A histidine near the end of a helix marked this site on ClpS, the Clp protease adapter protein of Escherichia coli. Beside it lay a pocket lined with methionines and valines and edged by a polar loop.

Target sequence: MGKTNDWLDFDQLAEEKVRDALKPPSMYKVILVNDDYTPMEFVIDVLQKFFSYDVERATQLMLAVHYQGKAICGVFTAEVAETKVAMVNKYARENEHPLLCTLEKA

The binder was a nanobody, which started from this sequence: QVQLVETGGGLVQPGGSLRLSCTASGFTSGRYLSNWVRQAPGKGLEWLSGIDDNGGFTYYADSVKGRFTISRDNAKNTLYLQMNSLQPDDTAVYFCAKGIFGRMGSPRGVGGLDYWGQGTQVTVSS

Structure prediction before any mutation:
Amino acid sequence: MGKTNDWLDFDQLAEEKVRDALKPPSMYKVILVNDDYTPMEFVIDVLQKFFSYDVERATQLMLAVHYQGKAICGVFTAEVAETKVAMVNKYARENEHPLLCTLEKA
Amino acid sequence: QVQLVETGGGLVQPGGSLRLSCTASGFTSGRYLSNWVRQAPGKGLEWLSGIDDNGGFTYYADSVKGRFTISRDNAKNTLYLQMNSLQPDDTAVYFCAKGIFGRMGSPRGVGGLDYWGQGTQVTVSS
């Protein structure tokens, strides 16, 4: 009978300590903010290029920005979210568009 | 050449329902976003609802969410607004409007709506 409480208690304590030490990282929403100047096709391009959406889902999300003022493009760890925001904003400015990408803690 | 024609307006009692139609003609090939906008007596334009030209997602102003439903019949080139639970403050001229799929805008501020119908009157009165 290898099902003693001592074995189960020891395994449970070890798993609890491992779970505590492996807390999930803080997650951040990456957000596109609407404006009156950026081409819709450029917003779709951004969503496909930096967030890997297909054209239909990118269009849906672009229209959410258009009608609702902003939309969440994805949720990432802090370092990935910061990189996405920087790359999108740089890409927008290189193409002379005011499109703004921001982040906020999820 | 481009024409939007609204029909279905009229007099209705409070709590009643109406369905507005907007028939489009003369539009060149391309992508458009379809919308309903209203203007109450002595007031500015109020955006109510929008739908993408693929008929997928719908968007509503808070003032009509849950009471109004936008839909399209692409075979008939017709946009609909089903209006339920109408109240006196819904009295207005109702316009359909189309925006060209092009630049971002703010339909809630009545921006990006390039083509307009002449409107249909809806009056809610006991």

Every structure and outcome here reflects how a prediction model saw the interface, and none was measured in a lab. Numbering is sequential along each chain, with no antibody scheme. A script chose the mutations and applied them to the best design so far, called the reference.

At the start, the binder's CDR3 loop placed M104 in the pocket beside the target's H66, while CDR1, CDR2 and a framework tryptophan covered the target helix from Q60 to Q68.

## Design 1: F101L+S106Y

The binder's F101 rested on the target's M40, I44, T59 and M62, while S106 only grazed the target's N34, D36 and H66. With leucine and tyrosine in their places, the design ranked far lower.

No reliable pose emerged, so there were no new contacts to read. The tyrosine may have crowded the pocket's rim, but the two mutations were not tested separately.

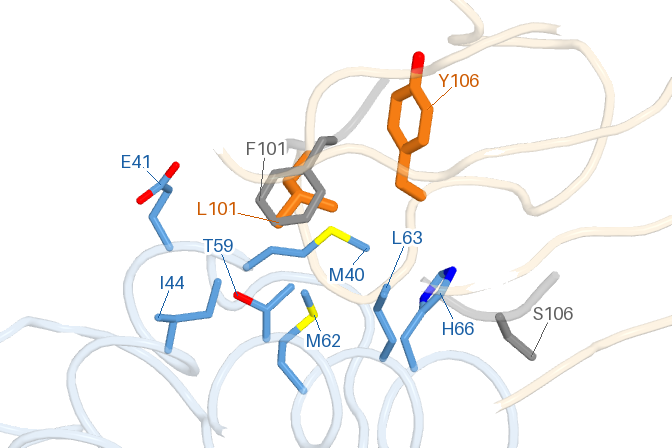
F101L+S106Y, with old side chains in gray, new ones in orange and target residues, including M40, I44, M62 and H66, in blue. Each close-up shows one of several predicted models, with close polar atoms joined by dashes; the text goes by what most predictions agree on, which may be fewer bonds.

## Design 2: R108Y

Tyrosine replaced the binder's R108, which had hydrogen-bonded to the backbone of the target's Y67. The mutation was predicted to be harmless but no help, and the reference stayed.

Y108 found no lasting partner, while the binder's F57 and R103 picked up the target's E56 and P39, respectively. The arginine's bond appeared dispensable, or else these contacts made up for it.

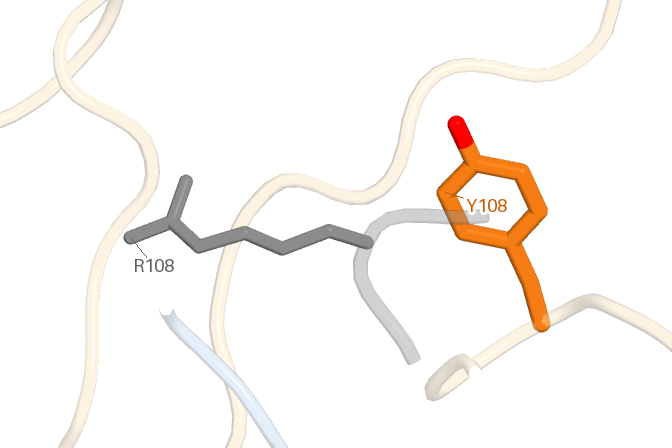
R108Y, with the old binder overlaid on the new pose and no target residue near enough to draw.

## Design 3: M104F

In the pocket, the binder's M104 touched the target's T38, M40, V43, M62, V65 and H66, and shared a backbone hydrogen bond with T38. When it became phenylalanine, the modelled interface deteriorated.

The ring kept most of those contacts, losing M40 and reaching the target's N34 and D35. Elsewhere, binder R103 lost its bond to the backbone of target Y37, and binder Y59 left target A64. A rigid, bulky ring probably fitted only by disturbing its surroundings.

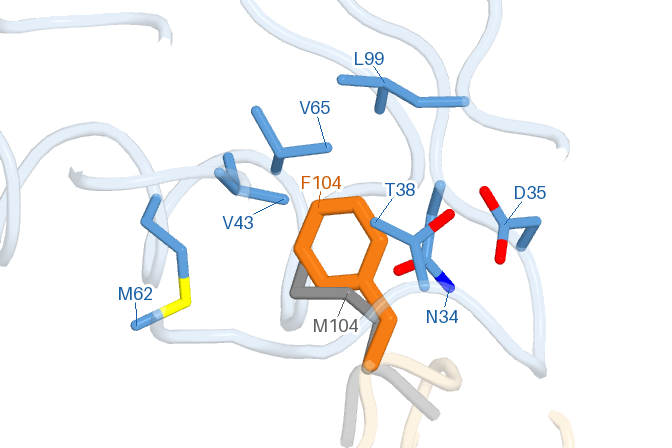
M104F among target residues including N34, D35, T38, V43, M62 and V65.

## Design 4: M104T

The same binder methionine, which reached the target's V43, M62 and V65, was changed to threonine. Predicted affinity decreased sharply.

The binder could no longer be placed with confidence. Threonine is short and branches right beside the backbone, so it may have crowded the entrance while leaving the pocket empty.

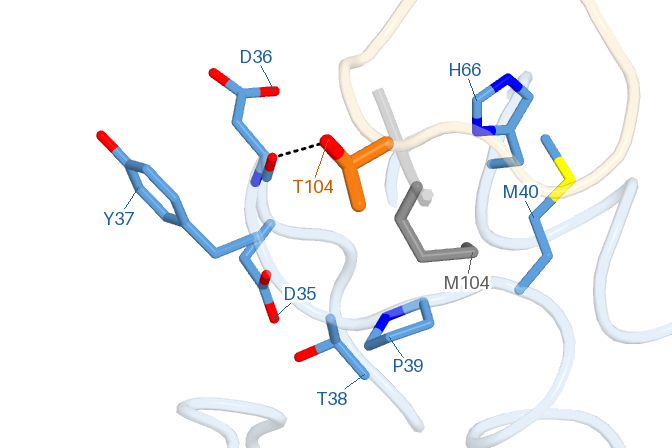
M104T with the target's D35 through M40 and H66.

## Design 5: G99E

G99, at the base of the binder's CDR3, had no regular contact with ClpS. A glutamate there was predicted to be helpful, and this design became the reference.

E99 lay against the target's H66 and hydrogen-bonded to it. A carboxylate is a natural partner for a histidine ring, and the gain likely came from adding that interaction without giving up another side chain.

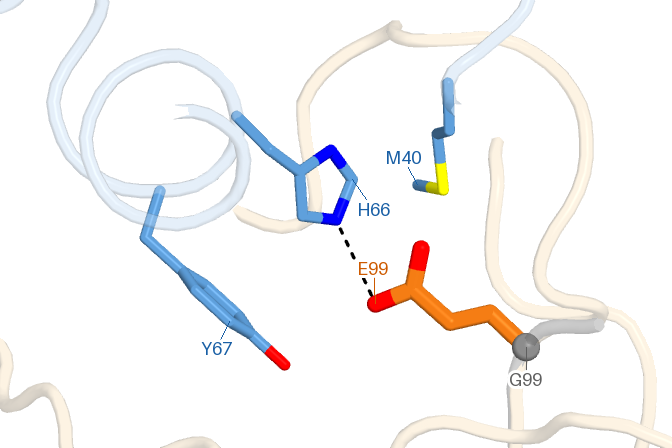
G99E beside the target's M40, H66 and Y67.

## Design 6: G55L+R108Q

The binder's G55, in CDR2, had no settled partner, while R108 bonded to the backbone of the target's Y67. Changing them to leucine and glutamine improved the modelled interface, and both mutations were carried forward.

L55 leaned on the target's E56 and T59, whereas Q108 made no consistent contact in this model. Leucine can cover the carbon-rich parts of those polar side chains, but the paired result could not assign credit to either mutation.

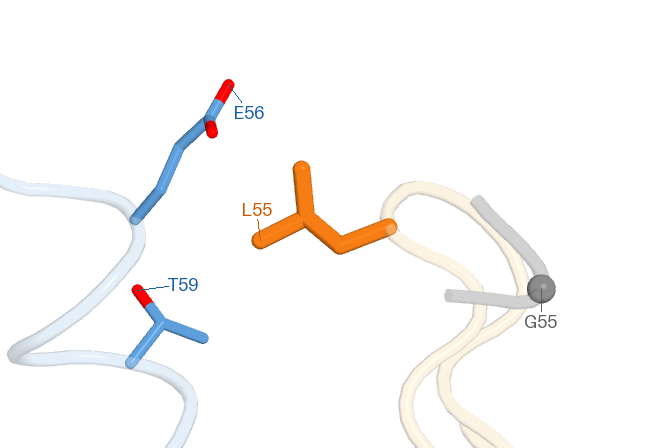
G55L near the target's E56 and T59, with the old binder overlaid on the new pose.

## Design 7: F101V

In the new reference, the binder's F101 lay on the target's M40, I44 and M62. Shrinking it to valine left the ranking about level, so phenylalanine stayed.

V101 touched only M40, and binder L55 lost target E56. The full ring was apparently unnecessary. That cast suspicion on S106Y in design 1, although leucine at 101 was never tried alone.

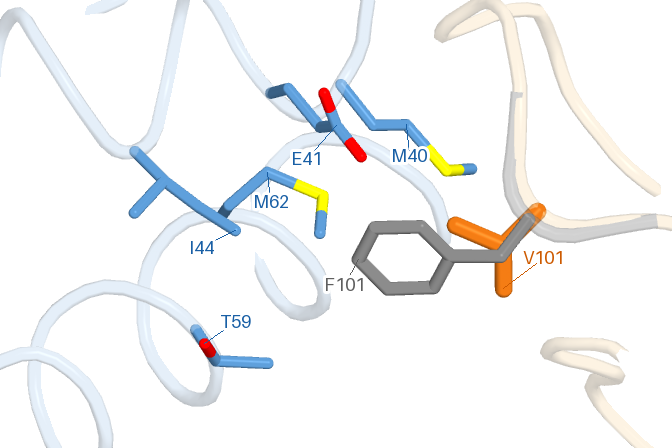
F101V facing the target's M40, E41, I44, T59 and M62.

## Design 8: G105S+S106P

The backbone of the binder's G105 hydrogen-bonded to the target's N34, D35 and H66, and neighbouring S106 brushed the pocket's rim. Substituting serine and proline was predicted to be harmful.

S105 rested on the target's D36 without those bonds, and P106 remained a glancing contact. Binder R103 gained target P39, and the M104 backbone bonded to target N34, evidently without repaying the loss. Either mutation could have restricted the backbone shape this turn needed.

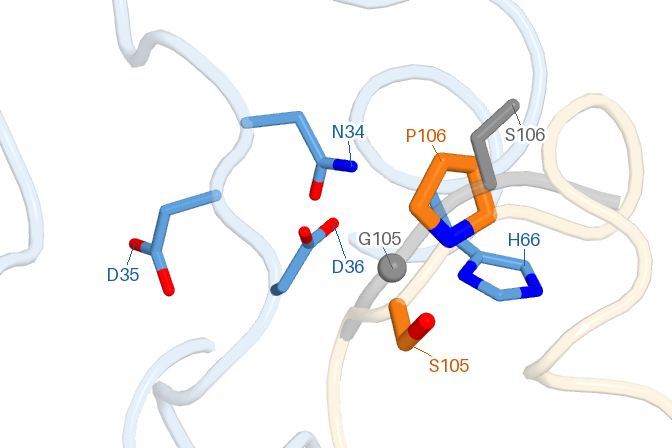
G105S+S106P next to the target's N34, D35, D36 and H66.

## Design 9: P107R+L113F

Arginine replaced the binder's P107, which sat against the target's H66 and Y67, and phenylalanine replaced L113, which had no stable target contact. Predicted affinity was essentially unchanged, and neither mutation was kept.

R107 formed a salt bridge with the target's D36, which also bonded to the backbone of binder S106, while F113 stayed uninvolved. However, binder R103 and G105 lost their bonds to the target backbone at Y37 and D35. Gains and losses may have cancelled.

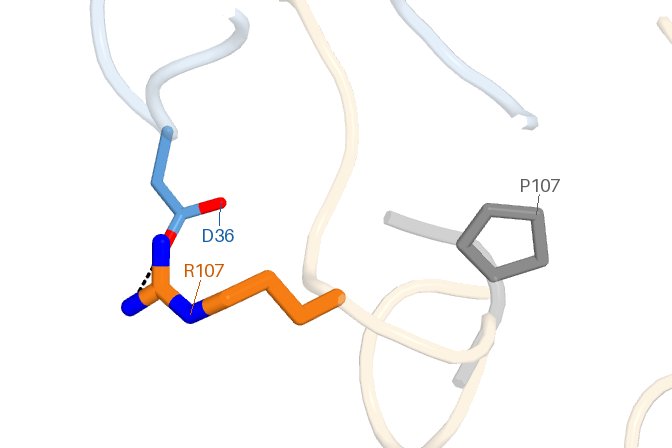
P107R and the target's D36, with the old binder overlaid on the new pose.

## Design 10: P107R+V110G

The binder's P107, lying on the target's H66 and Y67, again became arginine, while V110, which had no steady hold on ClpS, became glycine. The pair ranked slightly higher and became the reference.

This time R107 stayed against H66 and Y67, and G110 made no persistent contact. The backbone of binder S106 bonded to target D36, and binder R103 stopped leaning on target Y37. These contacts did not clearly explain the gain, though glycine might have eased the loop's conformation.

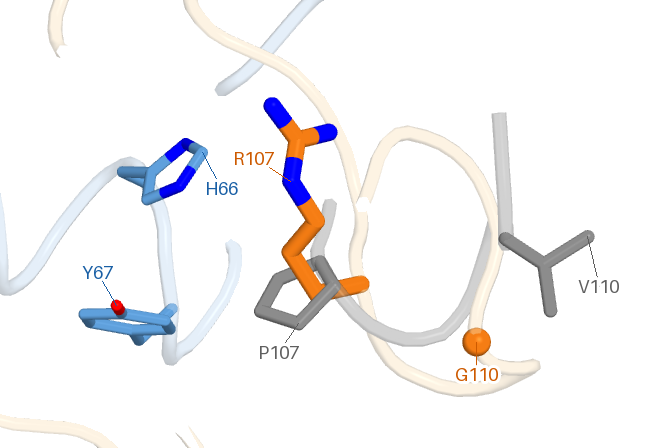
P107R+V110G with the target's H66 and Y67.

## Design 11: L55G

The binder's L55, which covered the target's E56 and T59, reverted to glycine. The modelled interface neither improved nor deteriorated appreciably, and the reference retained leucine.

Both contacts disappeared, as did one between binder F57 and target E56. This patch seemed to contribute little here, a reason not to credit leucine alone for design 6.

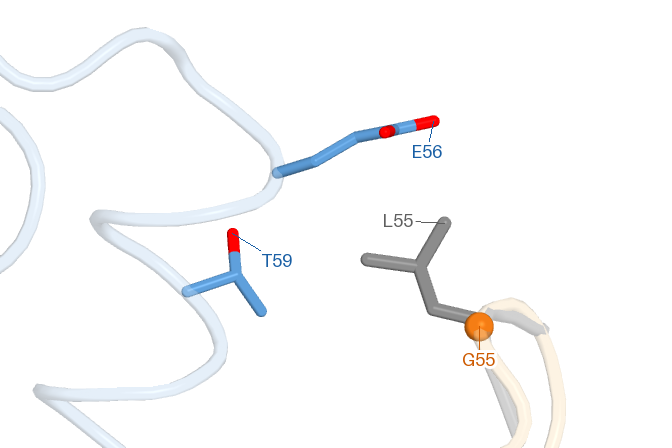
L55G near the target's E56 and T59.

## Design 12: M104L+R107T

Leucine took over from the binder's pocket-filling M104, and threonine from R107, which lay along the target's H66 and Y67. Together they were predicted to be harmless, without displacing the reference.

L104 kept the backbone bond to the target's T38 and most pocket contacts, trading M40 for N34 and D35. T107 touched only Y67. Amid other small shifts, leucine looked like a reasonable stand-in, probably because it resembles methionine in size and greasiness.

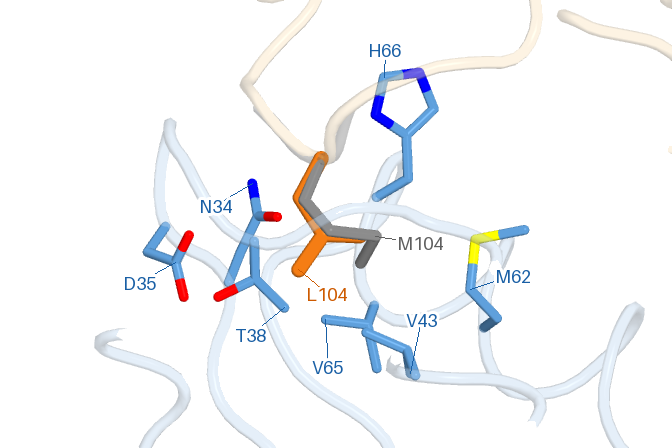
M104L among the target's N34, D35, T38, V43, M62, V65 and H66.

## Design 13: M104Q

The binder's M104, in contact with the target's nonpolar M40, V43, M62 and V65, was exchanged for glutamine. The design ranked about the same, and methionine remained.

Q104 gave up those contacts but kept the backbone bond to the target's T38 and hydrogen-bonded to the target's D35. The pocket's polar edge apparently let a neutral side chain of similar length compensate for lost packing.

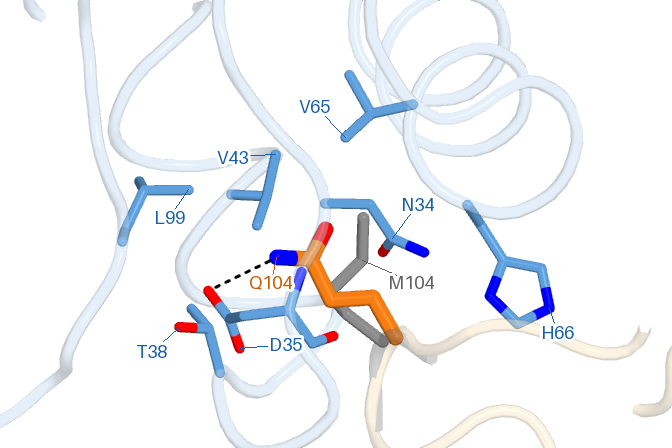
M104Q with target residues including N34, D35, T38, V43 and H66.

## Design 14: R31Q

In the binder's CDR1, R31 only skimmed the target's T59. With glutamine there, predicted affinity decreased slightly.

Q31 lightly touched the target's E41, and binder F101 traded E41 for target T59. These shifts offered no clear explanation, though losing a positive charge near an acidic surface might have mattered.

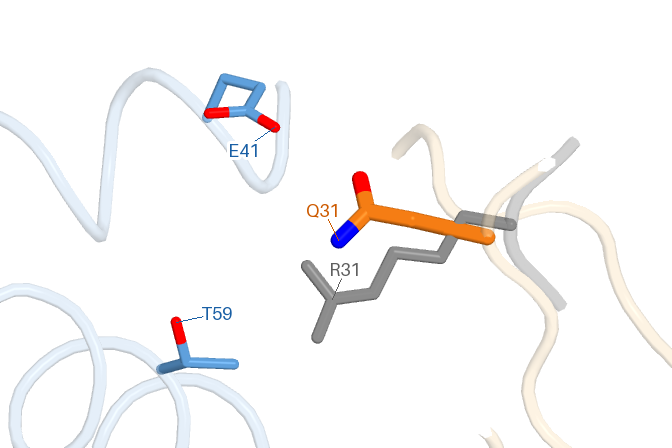
R31Q with the target's E41 and T59.

## Design 15: M104K

Lysine replaced the binder's M104, which occupied the pocket and held the backbone bond to the target's T38. The modelled interface deteriorated severely.

K104 lost that bond and the nonpolar lining, instead hydrogen-bonding to the target's N34 and the backbone of D35, and resting on D36. Contacts around the binder's L33, F57 and F101 also shifted. Burying a charge is costly, which may be why lysine stayed at the polar rim.

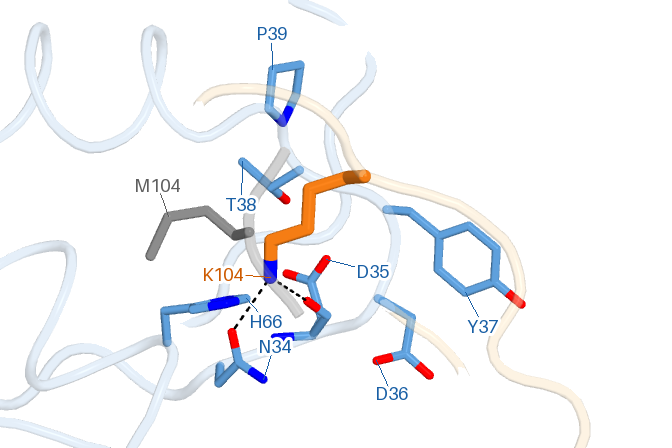
M104K by the target's N34 through P39 and H66, with the old binder overlaid on the new pose.

## Design 16: R107P

The binder's R107, lying against the target's H66 and Y67, returned to proline. This was predicted to be slightly helpful, and the mutation was kept.

P107 touched the same residues. Binder E99 and R103 regained their packing on target H66 and Y37, respectively, while binder S106 lost its bond to target D36. Proline may have steadied the loop. The result also pointed to V110G as the likelier source of the small gain in design 10.

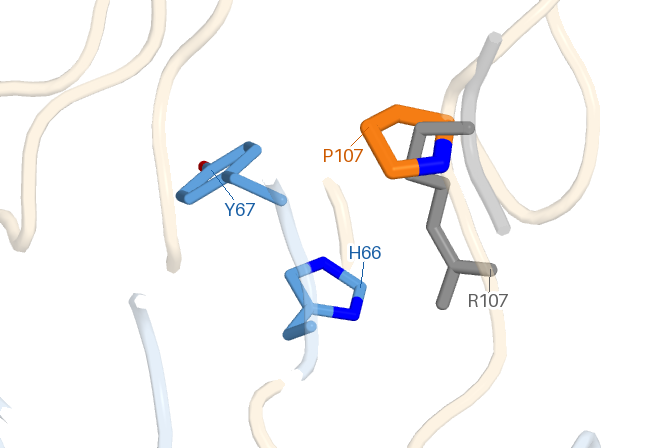
R107P against the target's H66 and Y67.

## What ClpS asked of a binder

Design 16 was the best overall. It carried G55L+G99E+R108Q+V110G and ranked far higher than the start, with a confidently predicted interface in which binder Q108 bonded to the backbone of target Y67.

Final sequence: QVQLVETGGGLVQPGGSLRLSCTASGFTSGRYLSNWVRQAPGKGLEWLSGIDDNLGFTYYADSVKGRFTISRDNAKNTLYLQMNSLQPDDTAVYFCAKEIFGRMGSPQGGGGLDYWGQGTQVTVSS

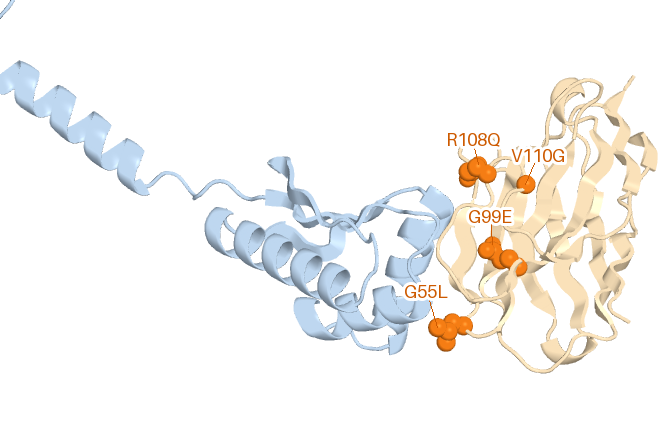
The final complex, with ClpS in pale blue, the binder in pale orange and side chains that differ from the start as orange spheres.

The predictions favored a medium-sized, uncharged side chain at binder position 104, with its backbone bonded to the target's T38. Methionine served, glutamine matched it, and leucine was tolerated alongside R107T. They also favored surrounding the target's H66 with a glutamate at binder position 99, the clearest single gain, a glycine at 105 and, by a small margin, a proline at 107. Glycine at 110 seemed to help indirectly.

Binder position 101 accepted either phenylalanine or valine against the target's M40, and positions 55 and 108 were forgiving. The binder's L33, N35, W47, D52, F57 and Y59 covered the target helix but were never varied, so their preferences remained unknown.

Above all, the predictions argued against threonine or lysine at binder position 104, and less strongly against phenylalanine. They mildly disfavored replacing R31 with glutamine. On the weaker evidence of paired mutations, they also warned against adding bulk or rigidity to the binder's turn at G105 and S106.